The target is a DUF3806 domain-containing protein from Methyloversatilis.

Target sequence: MNSDQRFRDLGDEDRKWLSDQRRTIEKLLAGNPDAQLKYQTSAGKLGTIRAVLEGCTFRSDQTFELQGLGIILGDALSAEMGLVWKMLEDQYGISPCLVAEGTSVVLYPQTMISKRIERGEAVDVFDLFNSVCDQIEDLKARGAEMTPNSSFQRTCRSNGGCIAWCTTSRSSGATDTQIR

Starting minibinder sequence: MKISIEELEKILMRYLRNFPGDPGYVFVLRILEERFEEILERGDLSPEEYKKIRRLLRWVRLLSKSVLKYAER

Structure prediction before any mutation:
């Protein structure tokens, strides 16, 4: 079977797609220069997500907008953990993801919040951010003991949002990581 | 003055709730950062305590970046 995963850089359409999702949140800051300035920082992005969730701004069926919250969470994770946005292409389709280059770490933040909301779960975005950061740091520590020569991704493709830890041919101890 | 880890956490959580707040918190955040780094360097923490302090230090550093960006305006 030759339907392996492929990671590629974001093209113009991908950037527009993610920007459109971000814009559903960013437009809520219109007319509020303080909020706009805060939003430029990772802490402010997380605070913006919290405010939107506490205000029940979006219904649970507004998947596009709820995924915008996930993209903004991803932006904060990218800045704080040194991750790069990529597109994952495989037999299930195309997904935005964050990758720590030179490691086997891959995240799928787009659906992390939307999946929880669609299941009726409360989301504490600061706890979620910390949990994801902890898992990244733990995976990087384990990955530092492996050769950097090969990696592949296991992906859970759905609006459910899965984090998959890349397994190498050397390690059977790699586990699929789901960050909820 | 000696402040417990629990009280340091409460101060930080109050600031996080009101973020981005008063630029005067720059001094407090620098003290917290140094304190948490000292606690981690001792190496006498349980795994649970280590995780808690690591998370608090991450938040202090994250808030510090935000306060510094505000100071630029």
């Amino acid at each position: 079977m030759n339907s392996d995963q492929r990671f590629r850089d974001l093209g113009d359409e991908d950037r527009k797609w993610l920007s459109d999702q971000r814009r559903t949140i960013e437009k809520l800051l219109a007319g509020n220069p303080d909020a706009q300035l805060k939003y430029q920082t990772s802490a402010g992005k997380l605070g913006t997500i919290r405010a939107v969730l506490e205000g029940c701004t979006f219904r649970s069926d507004q998947t596009f907008e709820l995924q915008g919250l996930g993209i903004i969470l991803g932006d904060a994770l990218s800045a704080e953990m040194g991750l790069v946005w990529k597109m994952l292409e495989d037999q299930y389709g195309i997904s935005p993801c964050l990758v720590a280059e030179g490691t086997s770490v891959v995240l799928y933040p787009q659906t992390m919040i939307s999946k929880r909301i669609e299941r009726g779960e409360a989301v504490d975005v600061f706890d979620l951010f910390n949990s994801v950061c902890d898992q990244i740091e733990d995976l990087k520590a384990r990955g530092a003991e492996m050769t950097p020569n090969s990696s592949f991704q296991r992906t859970c493709r759905s609006n459910g949002g899965c984090i998959a830890w890349c397994t190498t041919s050397r390690s059977s101890g790699a586990t699929d990581t789901q960050i909820r | 003055m000696k402040i417990s880890i629990e009280e340091l956490e409460k101060i930080l959580m109050r600031y996080l709730r009101n973020f981005p707040g008063d630029p005067g918190y720059v001094f407090v955040l620098r003290i917290l950062e140094e304190r948490f780094e000292e606690i981690l360097e001792r190496g006498d923490l349980s795994p649970e305590e280590y995780k808690k302090i690591r998370r608090l230090l991450r938040w202090v550093r994250l808030l510090s970046k935000s306060v510094l960006k505000y100071a630029e305006r």

All structures here are predicted, and every verdict on binding is computed from them rather than measured.

## Round 1: W59M

Would the W59M variant outcompete the starting design for the target? Yes, the prediction is that it would.

On the binder's third helix, W59 lies against the target's F126 and N130 and hydrogen-bonds to N130. Methionine gives up that bond but still touches both residues, while the binder's R17 gains a salt bridge with the target's E54. A slimmer, flexible nonpolar chain may fit here more easily than a rigid double ring. This variant becomes the template, the best design so far and the one that receives the next mutations.

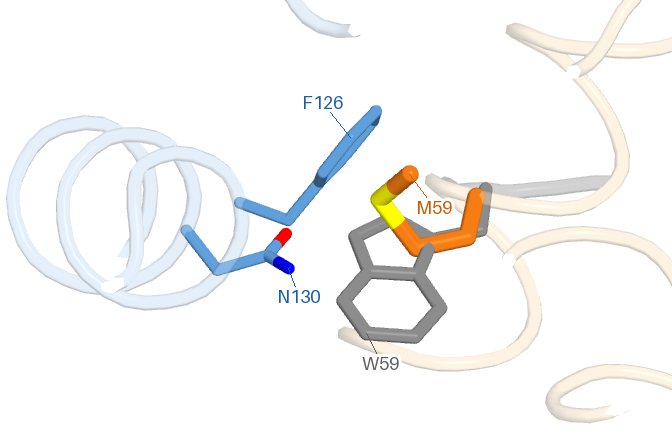
W59M beside the target's F126 and N130, with the old side chain in gray, the new one in orange and target residues in blue. Throughout, dashed lines are the polar contacts of just the one model drawn; the description keeps to bonds found in a majority of the models.

## Round 2: L16V/G21W/L62Y/S66I

Is L16V/G21W/L62Y/S66I good or bad for binding? Very bad, by prediction, and the template stands.

No reliable bound structure emerges, so only the old contacts offer clues. The binder's L16, on helix 1, touches the target's F126, and loop residue G21 grazes K38. On helix 3, L62 nestles against the target's S42, A43 and E80, and S66 hydrogen-bonds to T41. Tyrosine and tryptophan add bulk, and isoleucine cannot make serine's bond, so crowding or lost polar contact could be responsible.

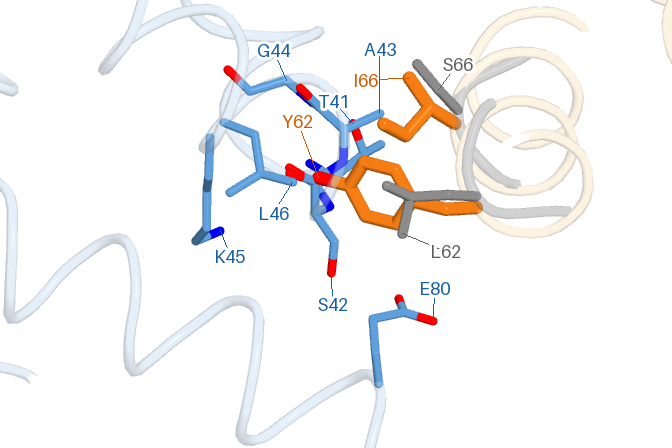
L62Y/S66I laid onto the template's pose, near the target's T41, S42, A43 and E80.

## Round 3: F19I/R55G/R58A

What does F19I/R55G/R58A do to the binder's affinity for the target? It lowers predicted affinity sharply, so none of these mutations is kept.

In the template, helix 3 faces an acidic stretch of the target: R55 forms salt bridges with D127 and D134, and R58 with D134 and E137. Glycine and alanine have neither the charge nor the reach to replace them, which may be why the variant has no dependable pose. F19I also alters a loop residue resting on the target's K38, so the arginines are only the likeliest explanation.

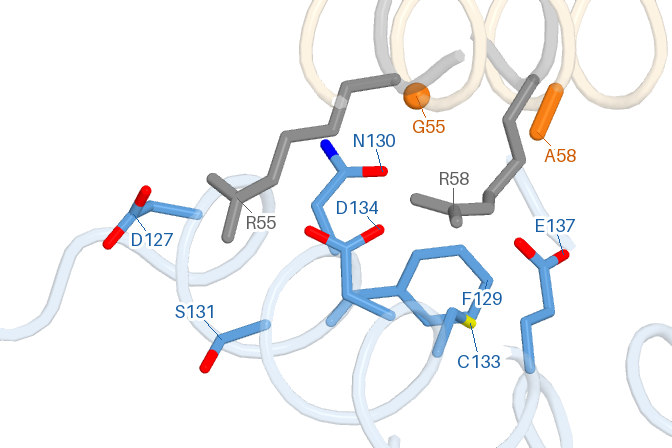
R55G/R58A overlaid on the template's pose, facing the target's D127, N130, D134 and E137.

## Round 4: E41A/S66Q

Gain, loss or no change from E41A/S66Q? A predicted gain, and both mutations enter the template.

Glutamine at binder position 66 keeps serine's hydrogen bond to the target's T41 and extends to K38, as a longer polar chain can. The binder's R54 also settles against E137, although R17 loses its salt bridge and L62 slips off S42 and A43. Binder position 41, on helix 2, has no lasting target contact before or after. S66Q therefore looks the more direct contributor, but it is not tested alone.

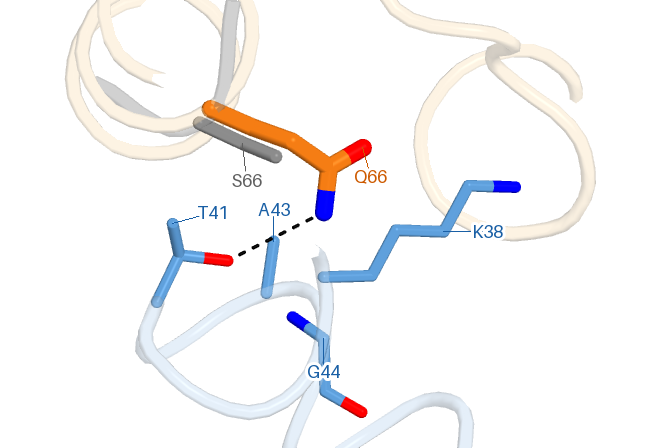
S66Q with the target's K38, T41, A43 and G44.

## Round 5: R58F/L62F

Is R58F/L62F an upgrade? No, it is predicted to be a severe downgrade, and it is dropped.

Besides its salt bridges, the binder's R58 hydrogen-bonds to the target's N130 and lies along C133. Phenylalanine could offer nonpolar contact but none of the polar interactions. One helical turn away, a second ring must fit where L62 meets the target's E80 and F129. Either change might explain why no trustworthy complex is found.

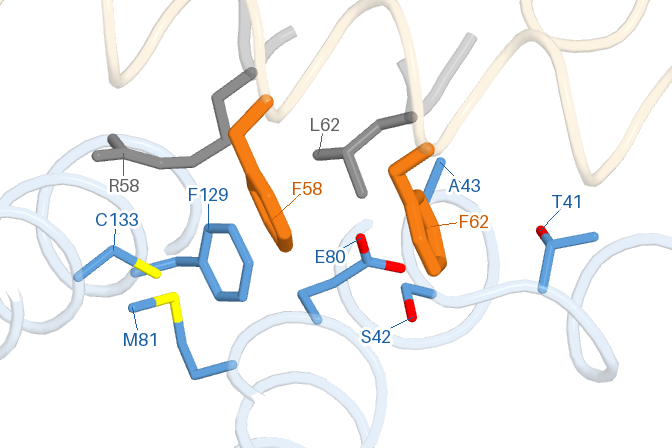
R58F/L62F placed on the template's pose, near the target's E80, F129 and C133.

## Round 6: R54H/L62G/K69T

Would the R54H/L62G/K69T variant outcompete the template? No, it is expected to lose by a wide margin, leaving the template as it is.

These mutations shorten side chains all along helix 3. The binder's R54 pairs with the target's D134, E137 and D138, a task ill suited to the shorter, mostly neutral histidine. Glycine removes the L62 side chain entirely, and threonine has less reach than K69, which lies across the target's L37, Q40 and T41. The pose becomes uncertain, perhaps through the combined losses.

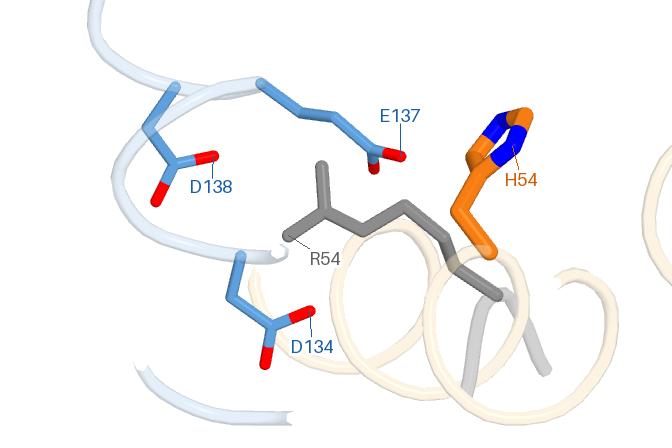
R54H superimposed on the template's pose, opposite the target's D134, E137 and D138.

## Round 7: K51R/L56G/K69F/R73N

Good or bad for binding: K51R/L56G/K69F/R73N? Good, according to the prediction, and the whole set is carried forward.

F69 covers the same target residues as the lysine did, L37, Q40 and T41, and a broad uncharged ring plausibly suits that surface better. At the binder's tip, N73 keeps the contact with L37. Earlier in helix 3, position 51 merely brushes the target, now at D134 instead of D138, and position 56 makes no regular contact. The binder's L62 regains S42 and A43, and Q66 also reaches A43. The benefit cannot be assigned to any one mutation.

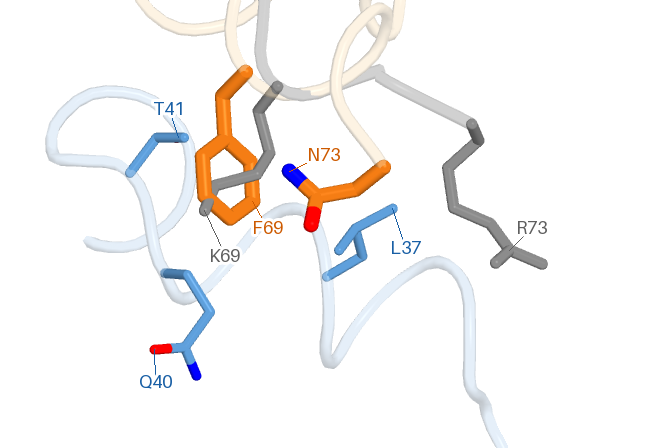
K69F/R73N alongside the target's L37, Q40 and T41.

## Round 8: R55I/R58Y/M59F/K65I

What happens to affinity with R55I/R58Y/M59F/K65I? It is predicted to fall steeply, and the template is retained.

Helix 3 loses the charges that R55 and R58 present to the target's D127, D134 and E137, along with the salt bridge from K65 to the target's E80. A stiff ring also replaces M59, which now touches the target's F126 and F129. No convincing pose results, probably in part because greasy side chains are poor partners for acidic groups.

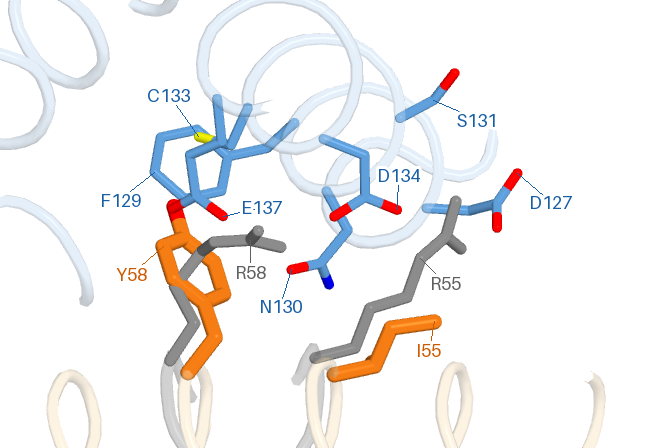
R55I/R58Y set onto the template's pose, near the target's D127, N130, D134 and E137.

## Round 9: P20D

Does P20D bring a gain, a loss or no change? Essentially no change in predicted binding, so proline stays.

In the loop after helix 1, the binder's P20 rests against the target's K38. Aspartate trades this for a backbone hydrogen bond to the same residue. One might expect an acid beside a lysine to form a salt bridge, but none appears. The added contacts from the binder's M59 to N130 and from Q66 to the G44 backbone bring no net advantage.

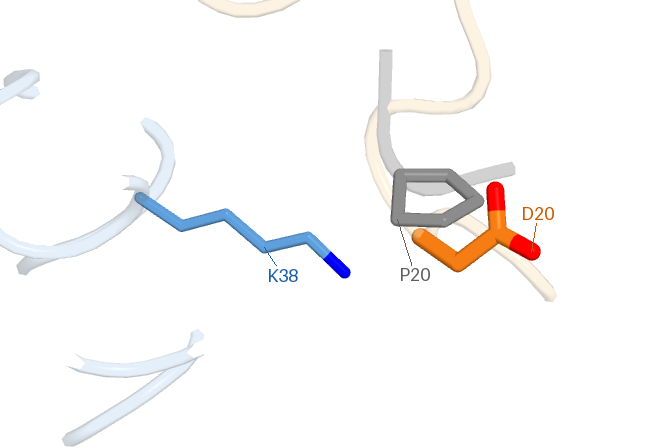
P20D next to the target's K38.

## Round 10: M59F

Is M59F an upgrade? No, it is a computed downgrade, and methionine remains.

The binder's M59 lies against the target's F126 and F129, so another aromatic ring might seem a natural partner. Yet F59 holds no steady contact with the target. The binder's L16 also loses F126, and L62 loses S42 and A43. Together with round 1, this suggests that the site prefers a chain that can bend to fit over a rigid ring.

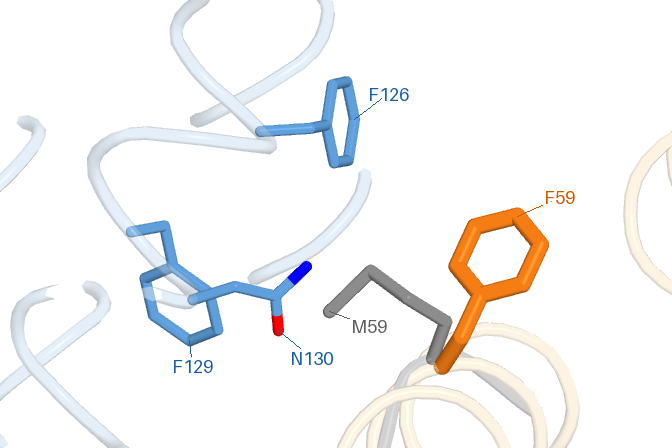
M59F near the target's F126, F129 and N130.

## Round 11: L16F/R55I/L62M/K65E

Would the L16F/R55I/L62M/K65E variant beat the template? No, it is predicted to fall far behind and is set aside.

Nonpolar contact actually grows, as the binder's F16 adds the target's A43 and M62 adds F129. Charge pairing, however, suffers. I55 loses the salt bridges to D127 and D134, and E65 no longer engages the target's E80, whose charge it now shares. The binder's R54 also lets go of D134 and D138, although R51 picks up D134. The extra packing apparently cannot repay these losses.

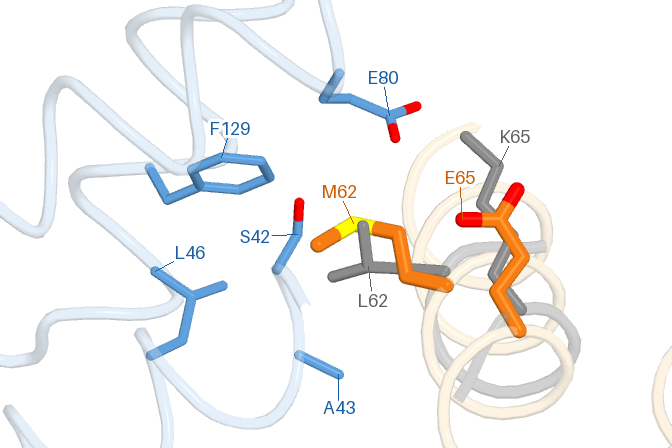
L62M/K65E with the target's S42, A43, E80 and F129.

## Round 12: R54Q/L62W/L63Q

Is R54Q/L62W/L63Q good or bad for binding? The prediction is very bad, and the template is unchanged.

Glutamine at binder position 54 cannot form arginine's salt bridges with the target's D134, E137 and D138. Tryptophan may be too large for the place L62 occupies beside S42, A43 and E80. The binder's L63 only skims A43, though a polar replacement could unsettle the binder's own packing. Without a reliable pose, these remain guesses.

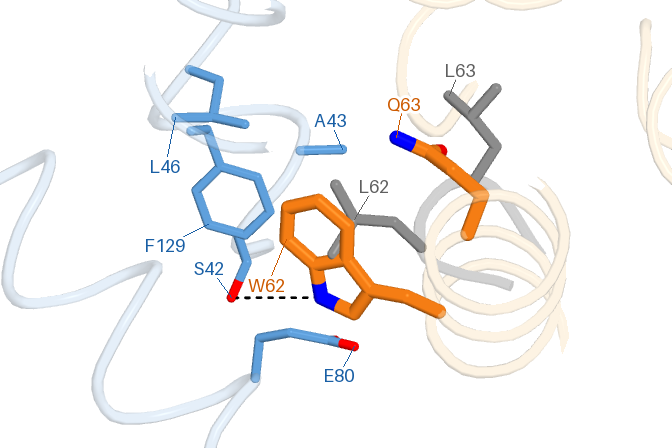
L62W/L63Q near the target's S42, A43, L46, E80 and F129.

## Round 13: R54W/R55H/Q66E

What does R54W/R55H/Q66E do to affinity? It lowers it in the prediction, so the variant is not adopted.

The binder's W54 hydrogen-bonds to the target's E137 and H55 to D134, but the salt bridges from both positions disappear. E66 exchanges the hydrogen bond to the target's T41 for one to the G44 backbone and adds contact with K38. The likely lesson is that neutral hydrogen-bond donors only partly replace positive charges at an acidic patch.

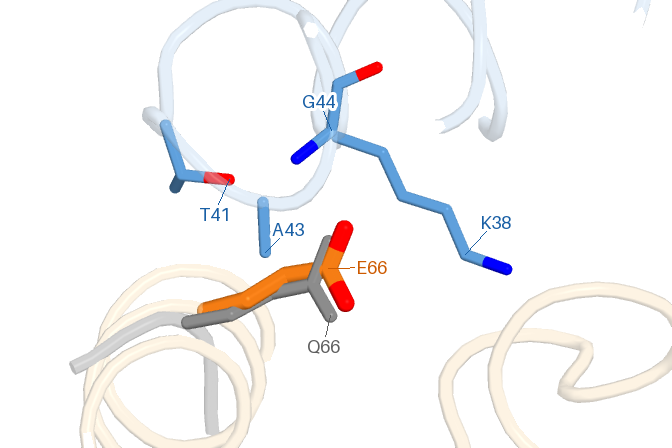
Q66E among the target's K38, T41, A43 and G44.

## Round 14: L16M/F69Y

Gain, loss or no change from L16M/F69Y? No meaningful change is predicted, and the template keeps its place.

Both swaps are conservative. The binder's M16 still touches the target's F126 and adds a backbone hydrogen bond to R50. Y69 covers L37, Q40 and T41 just as phenylalanine does, and its hydroxyl finds no partner on the target. Both positions seem to tolerate a similar side chain.

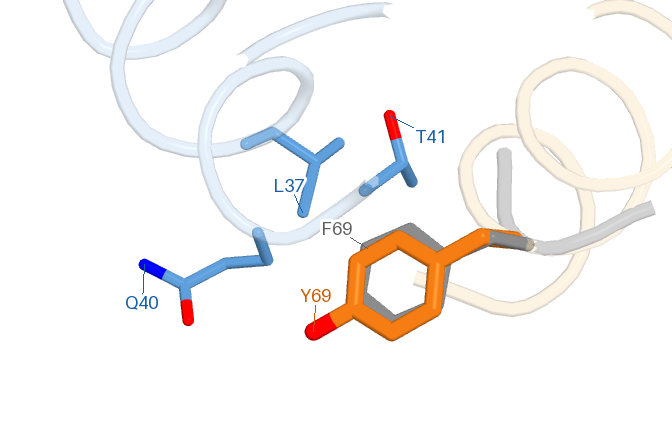
F69Y against the target's L37, Q40 and T41.

## Round 15: K2N/E6A/R55T/L62I

Is K2N/E6A/R55T/L62I an upgrade? No, the modelled binding is weaker, and the mutations are discarded.

Binder positions 2 and 6, near the N-terminus, make no sustained target contact in either form. T55 keeps touching the target's N130 and hydrogen-bonds to D134, but lacks the salt bridges to D127 and D134. I62 retains A43 and E80 while swapping S42 for F129. The missing charge at position 55 is a plausible cause, though isoleucine's different shape could contribute.

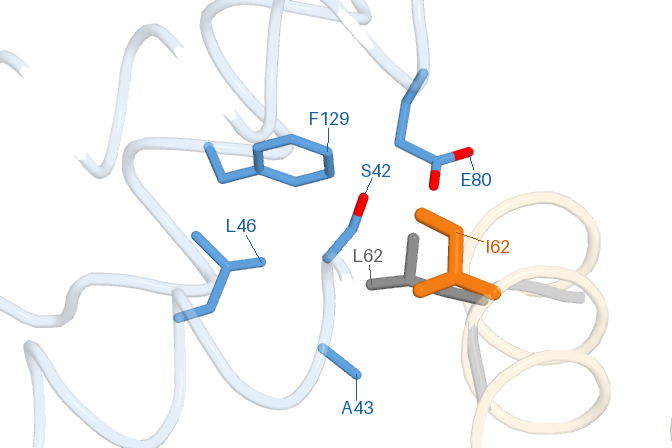
L62I beside the target's S42, A43, E80 and F129.

## Round 16: L16Y/R17E/L62Y/F69Y

Would the L16Y/R17E/L62Y/F69Y variant outcompete the template? No, it would be expected to lose, so the template holds.

Locally, much looks attractive. On helix 1, R17E turns a like-charge encounter with the target's R50 into a salt bridge, and Y16 hydrogen-bonds to the A43 backbone. The binder's Y69 keeps the old contacts, while Y62 leaves S42 and E80 for F126, F129 and a hydrogen bond to N130. But the whole binder shifts, and its R54 and R55 lose contacts with the target's D134. The bulkier side chains may win their new contacts at the expense of the overall fit.

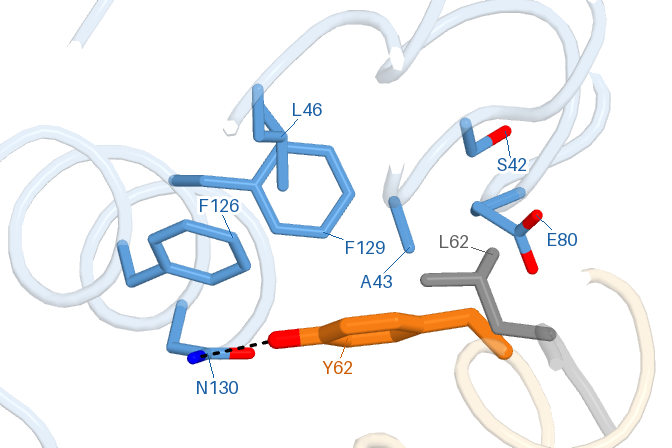
L62Y with the target's A43, E80, F126, F129 and N130.

## Round 17: M59Q

Good or bad for binding: M59Q? Very bad in the prediction, and M59 is kept.

Glutamine resembles methionine in length and flexibility but ends in a polar amide. The binder's Q59 fails to stay in contact with the target, where methionine touched F126 and F129, and L16 loses F126 too. Since this is the only mutation, it suggests that flexibility is not enough and that the side chain facing these rings should also be nonpolar.

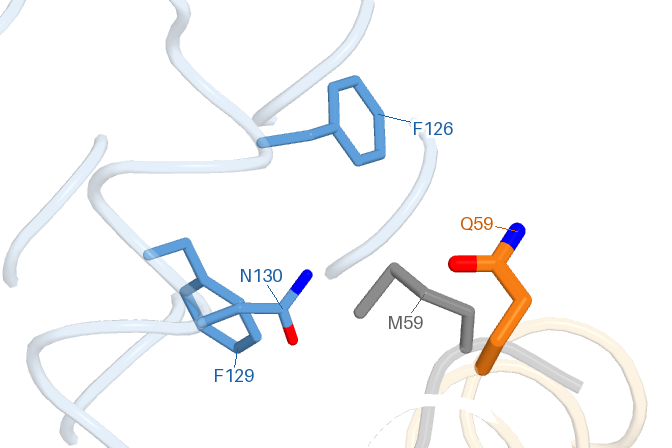
M59Q facing the target's F126, F129 and N130.

## Round 18: L16I/E37Q/Y70V

What does L16I/E37Q/Y70V do to the binder's affinity? It raises predicted affinity greatly, and the variant becomes the template.

The binder's I16 keeps the target's F126 and gains a backbone hydrogen bond to R50. Nearby, R17 now lies against R50, and P20 makes a backbone hydrogen bond to K38, while M59 trades F126 for N130. Late in helix 3, V70 keeps the target's L37 but gives up tyrosine's contact with K38 and hydrogen bond to D34. Binder position 37, on helix 2, has no steady target contact either way. The smaller valine may let the binder seat more comfortably, but the contacts do not fully explain so large a gain or single out one mutation.

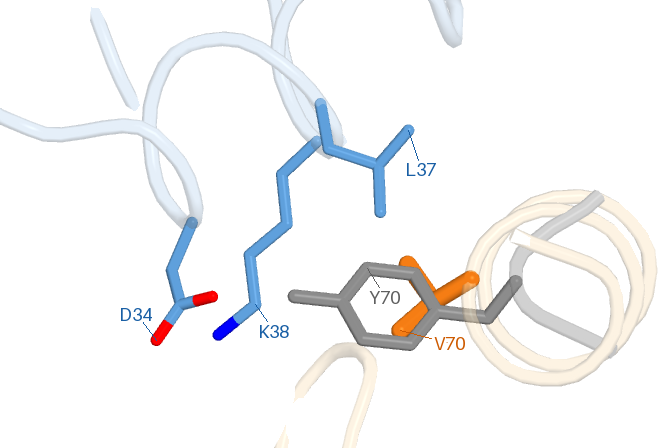
Y70V near the target's D34, L37 and K38.

## What the target wants

The round 18 design is the best overall. It carries L16I/E37Q/E41A/K51R/L56G/W59M/S66Q/K69F/Y70V/R73N, has a confidently modelled interface and is predicted to bind far better than the starting design.

Final sequence: MKISIEELEKILMRYIRNFPGDPGYVFVLRILEERFQEILARGDLSPEEYRKIRRGLRMVRLLSKQVLFVAEN

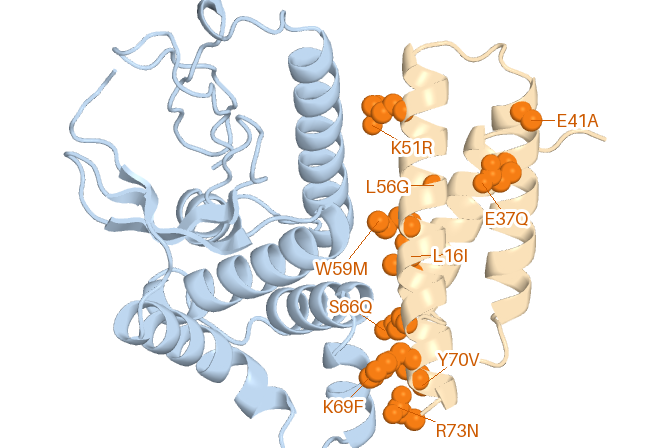
The whole final complex, with the target in pale blue, the binder in pale orange and side chains that differ from the start as orange spheres.

The predictions favor a binder whose third helix carries most of the interface. It should present arginines at 54, 55 and 58 to the target's D127, D134, E137 and D138, and a lysine at 65 to E80. Every variant replacing one of these fares worse, though always alongside other mutations.

In the middle of the helix, the predictions favor flexible, nonpolar methionine at 59, near the target's F126, F129 and N130. This is the best-isolated preference, since tryptophan, phenylalanine and glutamine all do less well. Leucine is the safest choice at 62, against the target's S42, A43, E80 and F129.

Toward the helix's end, the favored combination is glutamine at 66 by the target's T41 and A43, an aromatic ring at 69 over L37, Q40 and T41, and valine at 70 against L37. Helix 1 supports this with a medium-sized nonpolar residue at 16, isoleucine in the best design, touching the target's F126.

The predictions argue against removing positive charge opposite the target's acids, placing a ring or a polar amide at 59, and putting bulky aromatics or glycine at 62, even where a substitution adds contacts of its own.